# Mutating a minibinder against thiamine phosphate synthase

The target was thiamine phosphate synthase from Bacillota.

Target sequence: MLYLITNRHLIKRGDIYSVVSEAYRGGVDAVILREKDLSYNELLPIALKLNNITHQYGKKLIINSCFKTAQKIKADFFHIGYEDYLKQKLNLNNMPYGMSVHNIKEAVYAEQRHAQYVLASHIYPTKCKQGLKPKGLELIKAIKTQVKIPIIALGGISEKNIAKVIQAGAYGVAVMSAIMGSLNPYLSAKYLKQSMFK

Starting binder sequence: NNEKLSPGELEARIAAFRGQIPRAAEQGLEAQFDLMRQVAFALDSNGGTAEQFRSFYADLAKGIRPEDKEIMEEMFEQMLRRFD

Computed backbone of the complex, before any changes:
């Protein structure tokens, strides 16, 4: 599974709707709508339009952080970080959701709270030089032995390492800038998707 | 079973891809991208080098439309990182 995390500020050509549409056409399976600087009133119209686009492609839309938006549009999934989950104490009984986690304990907790998946980050440090052993592959393997829910890997993932991340036991991979900042989101998504299996 | 191509078989495969360059140029961006990707994967899978990929791209690039050059260069540089 290939996931796209949005950041509209990275878009070089078009808008969030065209980028997401082209990403789906290229092989993205789900989008996490993550626009941290938008209020509910600003996010809701974007979420409604993206929800329509997403379902026209037969794909999944995930709403990050704004539970009110997720409820209003009846999103496919809600997404929340471990710390925010502890602080906000939301009633998620009627909302399928996933949780961002950084270690095994958080992943086990997410499963115990009936999260439908975990987003494990960051697998590769963004500021570190390549050539060091990827610490994140060991995190994926360790989480895989402890939980049964899907693991989505995030952080420093590219065409070079995406197949190894899947082989380590990740159900899917999430990317942001590789597609959101691409001059051609269709080709970038297609290339990443093709690289997952080879 | 992931049997690698011999150096001679790899050279023959790359020569066949090079012969496809004129048709890919006629078909446009997606065909040129697909051809470039196939070459990158063939080289990467069979012990090919960055220099072989650069040599192929130099020929492919002659037929890239001006409006597609920036996108294709971006994709080429991304694929080239596989050989580091």
């Amino acid at each position: 599974m290939l996931y796209l995390i949005t950041n509209r500020h990275l878009i070089k050509r078009g808008d969030i709707y065209s980028v997401v549409s082209e990403a789906y056409r290229g092989g993205v399976d789900a989008v996490i709508l993550r626009e941290k600087d938008l209020s509910y009133n600003e996010l809701l119209p974007i979420a409604l339009k993206l929800n329509n686009i997403t379902h026209q492609y037969g794909k999944k839309l995930i709403i990050n952080s704004c539970f009110k938006t997720a409820q209003k549009i009846k999103a496919d999934f809600f997404h929340i970080g471990y710390e925010d989950y502890l602080k906000q104490k939301l009633n998620l009984n009627n909302m399928p959701y996933g949780m961002s986690v950084h270690n095994i304990k958080e992943a086990v907790y997410a499963e115990q709270r009936h999260a439908q998946y975990v987003l494990a980050s960051h697998i590769y440090p963004t500021k570190c030089k390549q050539g060091l052993k990827p610490k994140g592959l060991e995190l994926i393997k360790a989480i895989k032995t402890q939980v049964k829910i899907p693991i989505i890997a995030l952080g420093g993932i590219s065409e070079k390492n995406i197949a190894k991340v899947i082989q380590a036991g990740a159900y899917g991979v999430a990317v942001m800038s590789a597609i959101m900042g691409s001059l051609n989101p269709y080709l970038s998504a297609k290339y990443l998707k093709q690289s997952m299996f080879k | 079973n992931n049997e690698k191509l011999s150096p001679g078989e790899l050279e023959a495969r790359i020569a066949a891809f090079r012969g496809q360059i004129p048709r890919a140029a006629e078909q446009g961006l997606e065909a040129q991208f697909d051809l470039m990707r196939q070459v990158a994967f063939a080289l990467d899978s069979n012990g090919g080098t960055a220099e072989q990929f650069r040599s192929f791209y130099a020929d492919l690039a002659k037929g890239i439309r001006p409006e597609d050059k920036e996108i294709m260069e971006e994709m080429f540089e991304q694929m080239l990182r596989r050989f580091d």

All structures here were computed, so every effect on binding is a prediction rather than a measurement.

## Arg82Trp

The thing to know about Arg82Trp is that it weakened the predicted interaction with the target. In the starting design, Arg82 on the binder's helix 4 donated a hydrogen bond to the backbone of target Glu159. The variant could not be placed reliably on the target, so its contacts were unknown. A bulky, rigid indole may have been a poor substitute for arginine's flexible chain and polar tip.

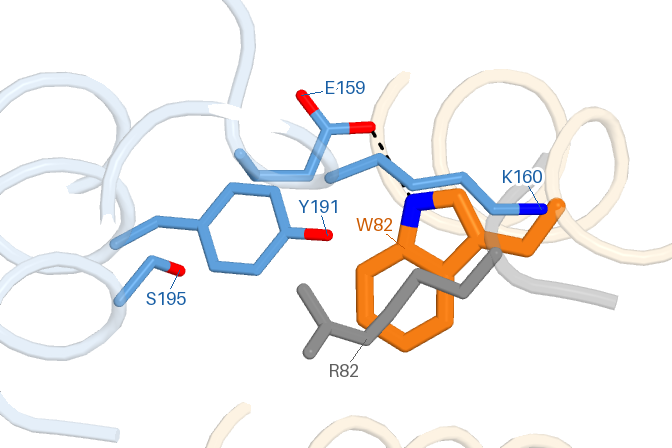
Arg82Trp, with the old side chain in gray, the new one in orange, and target Glu159, Lys160, Tyr191 and Ser195 in blue. In every panel, a dashed line is a polar contact in that particular model; a bond that most other predictions lack is treated as absent in the text.

## Glu30Tyr

After Glu30Tyr, the binder was predicted to bind more loosely than the starting design. Glu30, on the binder's helix 2, formed a salt bridge with target Lys190 and lay against target Tyr186, to which it also hydrogen-bonded. No dependable model of the new complex emerged. Tyrosine can hydrogen-bond but lacks a negative charge, so losing the salt bridge was a plausible cause.

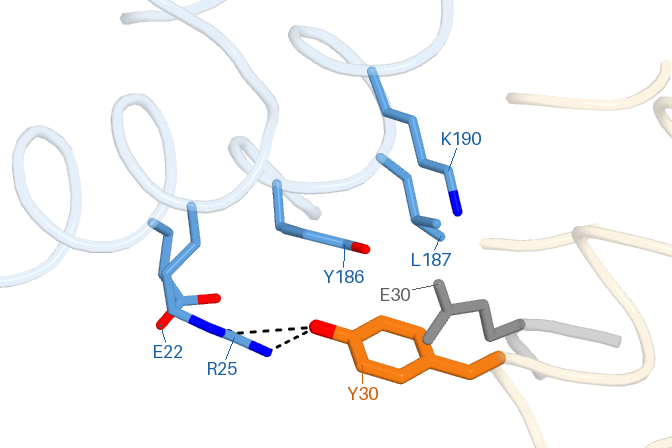
Glu30Tyr, shown with target Glu22, Arg25, Tyr186, Leu187 and Lys190.

## Met75Ile

For the Met75Ile variant, predicted affinity fell relative to the best design so far. Met75, on the binder's helix 4, rested against the ring of target Tyr191, whereas the isoleucine's placement was uncertain. Both residues are hydrophobic, which suggested that shape mattered: isoleucine branches near the backbone and cannot reach or bend as methionine does.

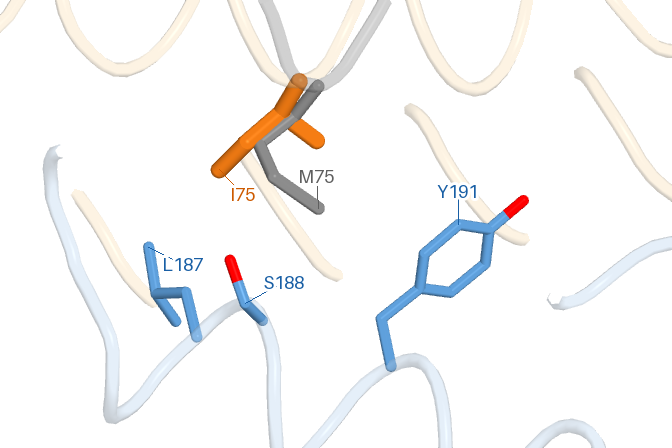
Met75Ile, shown with target Leu187, Ser188 and Tyr191.

## Glu30Arg

Glu30Arg, when placed in the best design so far, shifted predicted binding unfavorably. It reversed the charge of the binder residue that had paired with target Lys190. The variant's position on the target was unresolved, but an attraction may have become a repulsion. Like tyrosine, arginine could not stand in for the carboxylate.

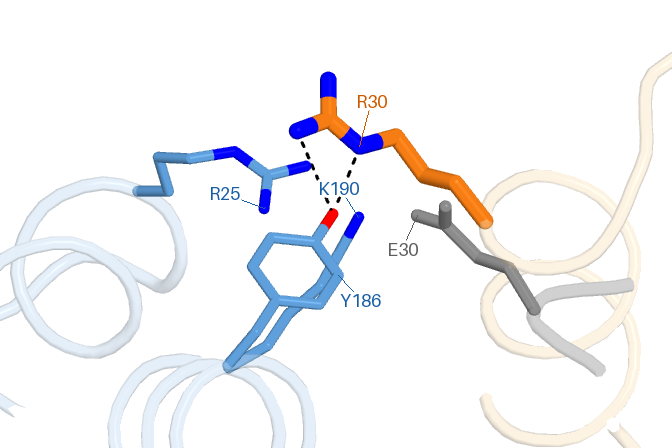
Glu30Arg, shown with target Arg25, Tyr186 and Lys190.

## Glu30Ser and Arg81Leu

With Glu30Ser and Arg81Leu together, the binder's modeled grip was looser than before. Serine lacked the charge to pair with target Lys190. Binder Arg81, on helix 4, had hydrogen-bonded to target Lys160 through its own backbone, which leucine could in principle also do. The new contacts could not be determined, and neither mutation could be blamed alone, although the result agreed with the earlier Glu30 replacements.

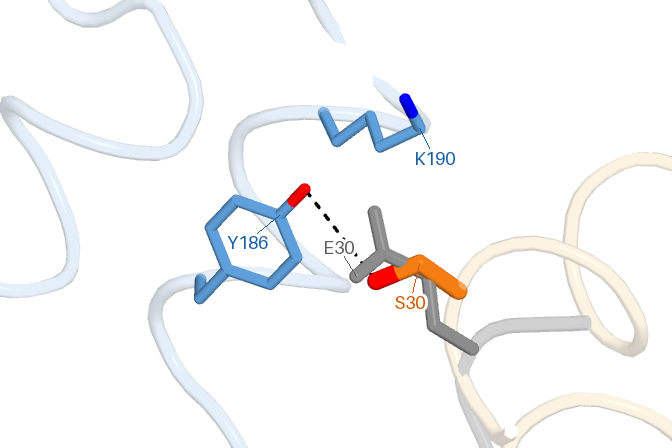
Glu30Ser, shown with target Tyr186 and Lys190.

## Phe33Leu

The main point about Phe33Leu is that it weakened the computed interaction. Phe33, on the binder's helix 2, nestled against target Leu187 and Tyr191. The variant gave no trustworthy bound structure. Leucine kept the hydrophobic character, but it probably could not cover this surface as well as a broad, flat ring.

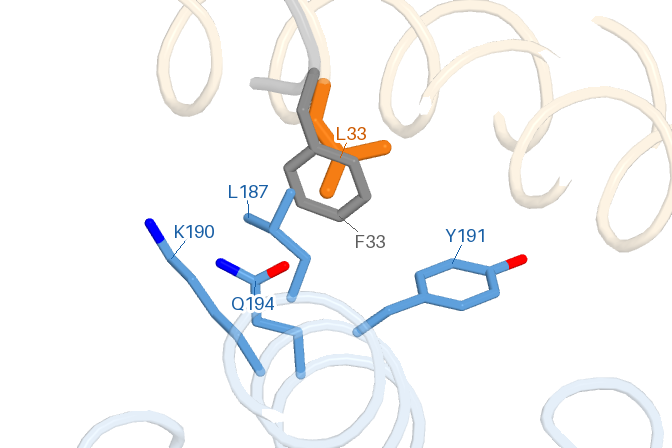
Phe33Leu, shown with target Leu187, Lys190, Tyr191 and Gln194.

## Leu29Arg

After Leu29Arg, the binder was expected to hold the target more loosely. Leu29, on the binder's helix 2, made a hydrophobic contact with target Leu187. Where the arginine would sit remained unclear. A charged group pays a price for shedding water beside a nonpolar partner, which may explain the decline.

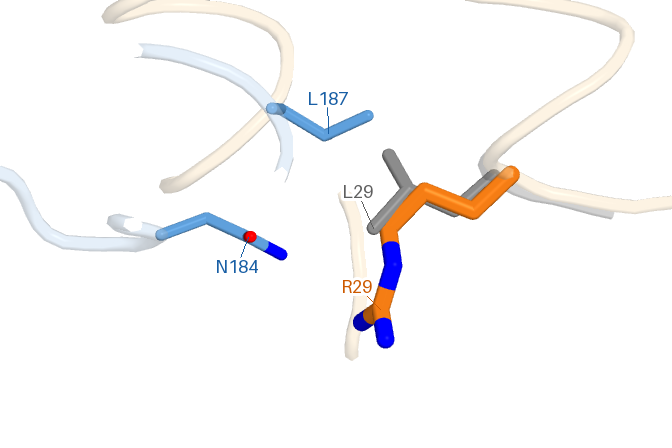
Leu29Arg, shown with target Asn184 and Leu187.

## Leu29Asn and Phe41Ala

For the variant combining Leu29Asn and Phe41Ala, predicted affinity fell. Both mutations lay on the binder's helix 2. The first again made the partner of target Leu187 polar, while the second removed a ring that had no consistent target contact. The modeled complex was too uncertain to interpret, and the effects could not be separated. The starting design remained the best design so far.

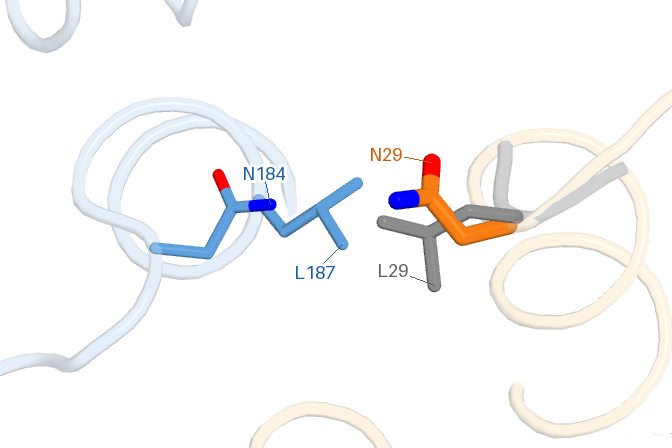
Leu29Asn, shown with target Asn184 and Leu187.

## Ser45Asp

Ser45Asp, when placed in the best design so far, produced a large favorable shift in predicted binding. Ser45, on the binder's helix 2, had made no lasting contact with the target, but aspartate formed a salt bridge with target Lys198.

Other contacts changed too. Binder Asp44 now lay against target Lys198, binder Phe41 met target Gln194, and binder Glu74 formed a salt bridge with target Lys12. The backbone hydrogen bond between binder Arg81 and target Lys160 disappeared. The new charge pair may have anchored this stretch of helix and helped its neighbors engage. Ser45Asp was carried forward.

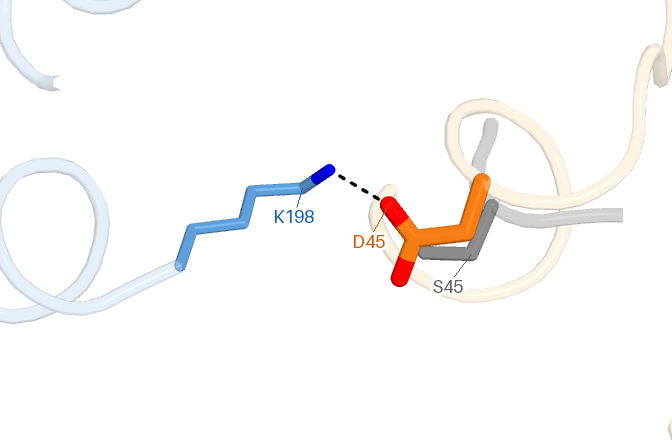
Ser45Asp, shown with target Lys198.

## Arg82Met

The Arg82Met variant's predicted grip was looser than that of the Ser45Asp design. In that design, binder Arg82 hydrogen-bonded to target Tyr191, Ser195 and the Glu159 backbone, and lay against target Glu159 and Lys198. Methionine only grazed target Lys160, Tyr191 and Lys198, and binder Met75 lost contact with target Ser188.

The mutation did remove a positive charge from beside target Lys198, but the hydrogen bonds and packing apparently outweighed that repulsion. The tryptophan result also fitted a preference for arginine here.

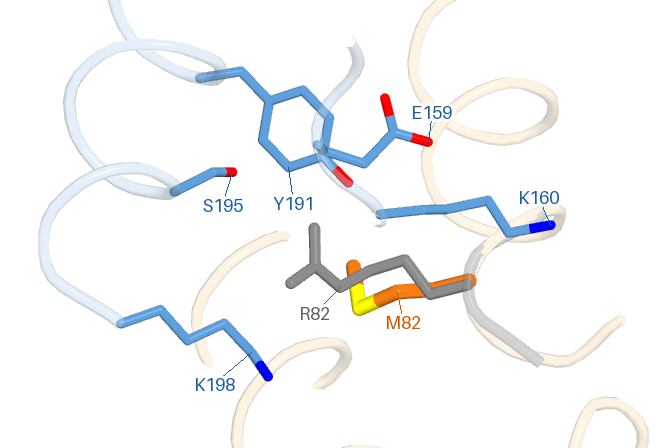
Arg82Met, shown with target Glu159, Lys160, Tyr191, Ser195 and Lys198.

## Phe33Tyr

The thing to know about Phe33Tyr is that it greatly weakened the predicted interaction. Binder Phe33 had been lying against target Leu187, Lys190 and Tyr191. The variant had no reliable bound arrangement, so contacts could not explain the size of the loss. Perhaps the added hydroxyl lacked room or a hydrogen-bond partner. Together with Phe33Leu, this suggested a site closely fitted to phenylalanine.

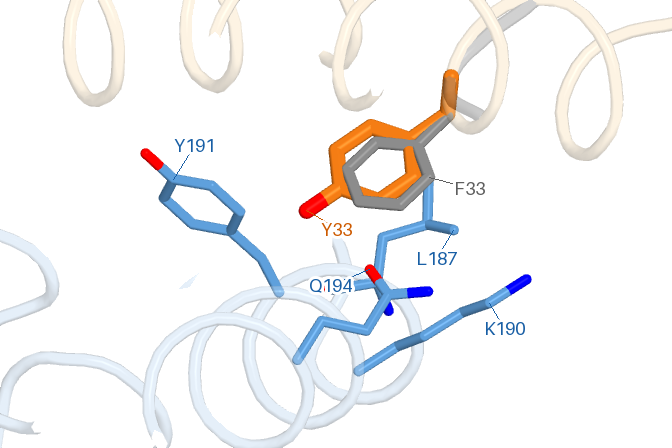
Phe33Tyr, overlaid on the earlier design's pose, with target Leu187, Lys190, Tyr191 and Gln194.

## Glu70Ala and Gln78Val

After Glu70Ala and Gln78Val, both on helix 4, the binder was predicted to bind tighter. Binder Glu70 had formed a salt bridge with target Arg13 and leaned on target Leu183, whereas alanine scarcely reached either. Binder Gln78 had hydrogen-bonded to target Glu159 and contacted both it and target Tyr191, while valine kept only the Tyr191 contact. Binder Met75 also lost contact with target Leu187.

These losses did not explain the improvement, and neither mutation could be credited alone. Both were carried forward.

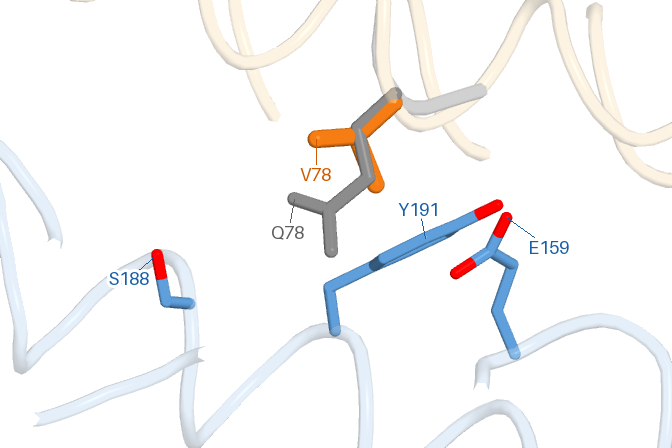
Gln78Val, shown with target Glu159, Ser188 and Tyr191.

## Asp84Tyr

For the Asp84Tyr variant, predicted affinity stayed about level with the best design so far. Asp84, in the loop at the binder's C-terminus, only brushed target Lys160. Tyrosine hydrogen-bonded to that lysine through its own backbone, and binder Ile71 gained contact with target Leu183. Chain ends are often mobile, so a bond there may have been worth little. The mutation was not kept.

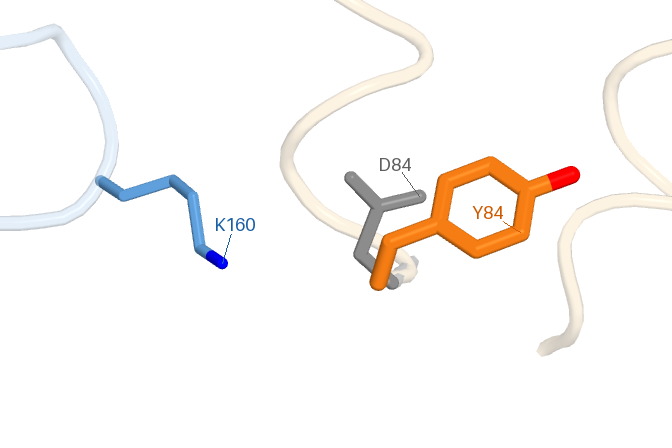
Asp84Tyr, shown with target Lys160.

## Val78Arg

Val78Arg, when placed in the best design so far, shifted computed binding favorably. Binder Val78 had simply rested on target Tyr191. Arginine formed a salt bridge with target Glu159, hydrogen-bonded to target Ser188 and the backbone of target Ala178, and also lay against Ser188. Its length and branched, positive tip appeared well suited to this cluster of oxygen atoms.

Elsewhere, binder Ile71 and Met75 gained contacts with target Leu183 and Leu187, respectively. Binder Glu74 lost its salt bridge with target Lys12 and its packing against target Leu183. Val78Arg was carried forward.

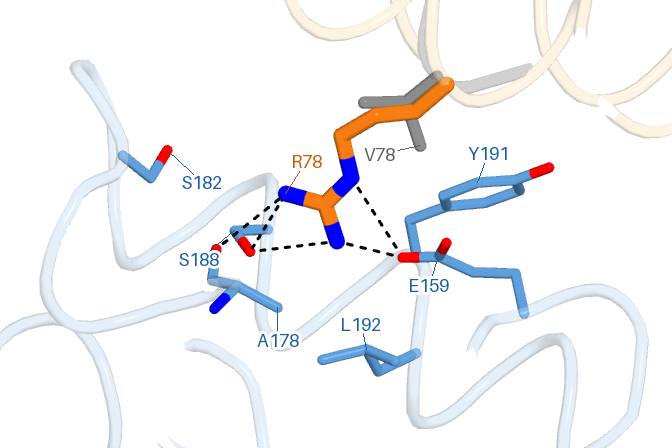
Val78Arg, shown with target Glu159, Ala178, Ser182, Ser188, Tyr191 and Leu192.

## Arg78Met

The Arg78Met variant's modeled grip was looser than before. Methionine traded the salt bridge and hydrogen bonds of binder Arg78 for nonpolar contacts with target Tyr191 and Leu192, while binder Glu74 again lay against target Leu183. A long side chain alone seemed insufficient, pointing to arginine's charge and hydrogen bonding as its advantage. Arg78 stayed.

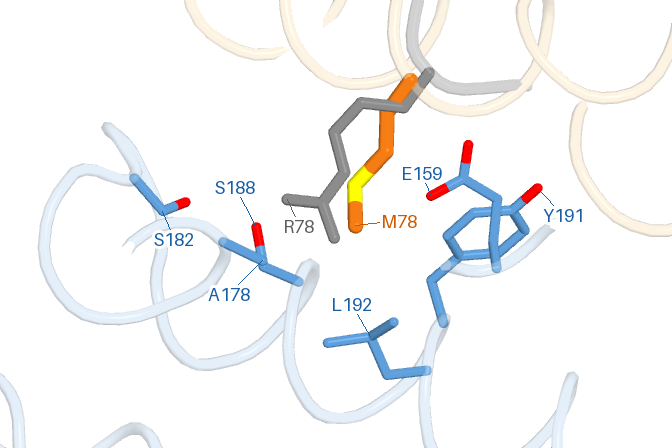
Arg78Met, shown with target Glu159, Ala178, Ser182, Ser188, Tyr191 and Leu192.

## The final design

The best design overall came from the Val78Arg step. It differed from the start by Ser45Asp, Glu70Ala and Gln78Arg, its predicted binding was far better, and its interface was modeled with confidence.

Final binder sequence: NNEKLSPGELEARIAAFRGQIPRAAEQGLEAQFDLMRQVAFALDDNGGTAEQFRSFYADLAKGIRPEDKAIMEEMFERMLRRFD

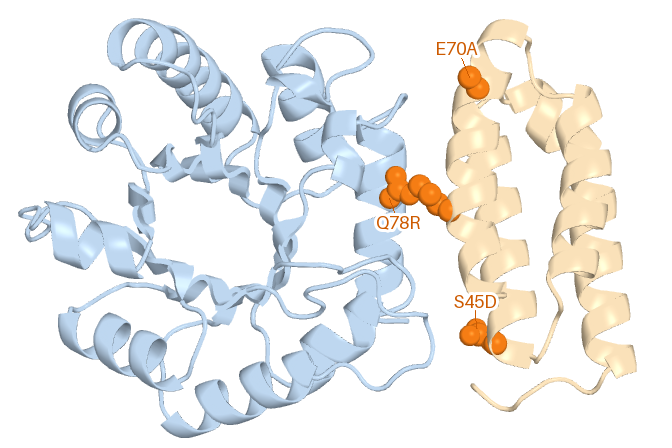
The whole final complex, with the target in pale blue, the binder in pale orange, and side chains that differ from the start as orange spheres.

## What this target wants from a binder

The predictions favored a hydrophobic center, built from binder helices 2 and 4, over target Leu187 and Tyr191. On the binder, this meant leucine at position 29, phenylalanine at 33 and flexible methionine at 75. Binder Phe41, Ile71 and Met79 added packing, while Asp34, Arg37, Asp44 and Glu74 added polar contacts, although none of these was mutated on its own.

Around that center, the predictions favored complementary charges: binder Glu30 for target Lys190, binder Asp45 for target Lys198, and binder Arg78 for target Glu159. They also favored a hydrogen-bonding arginine at binder position 82, despite the nearby positive charge. The salt bridge from binder Glu70 appeared dispensable.

The binder changes to avoid, by these predictions, were removing the acid at position 30, making 29 polar, and replacing arginine at 78 or 82 with a hydrophobic residue. Even conservative substitutions at 33 and 75 were disfavored, suggesting that the center of this site needed a matching shape as well as a nonpolar surface.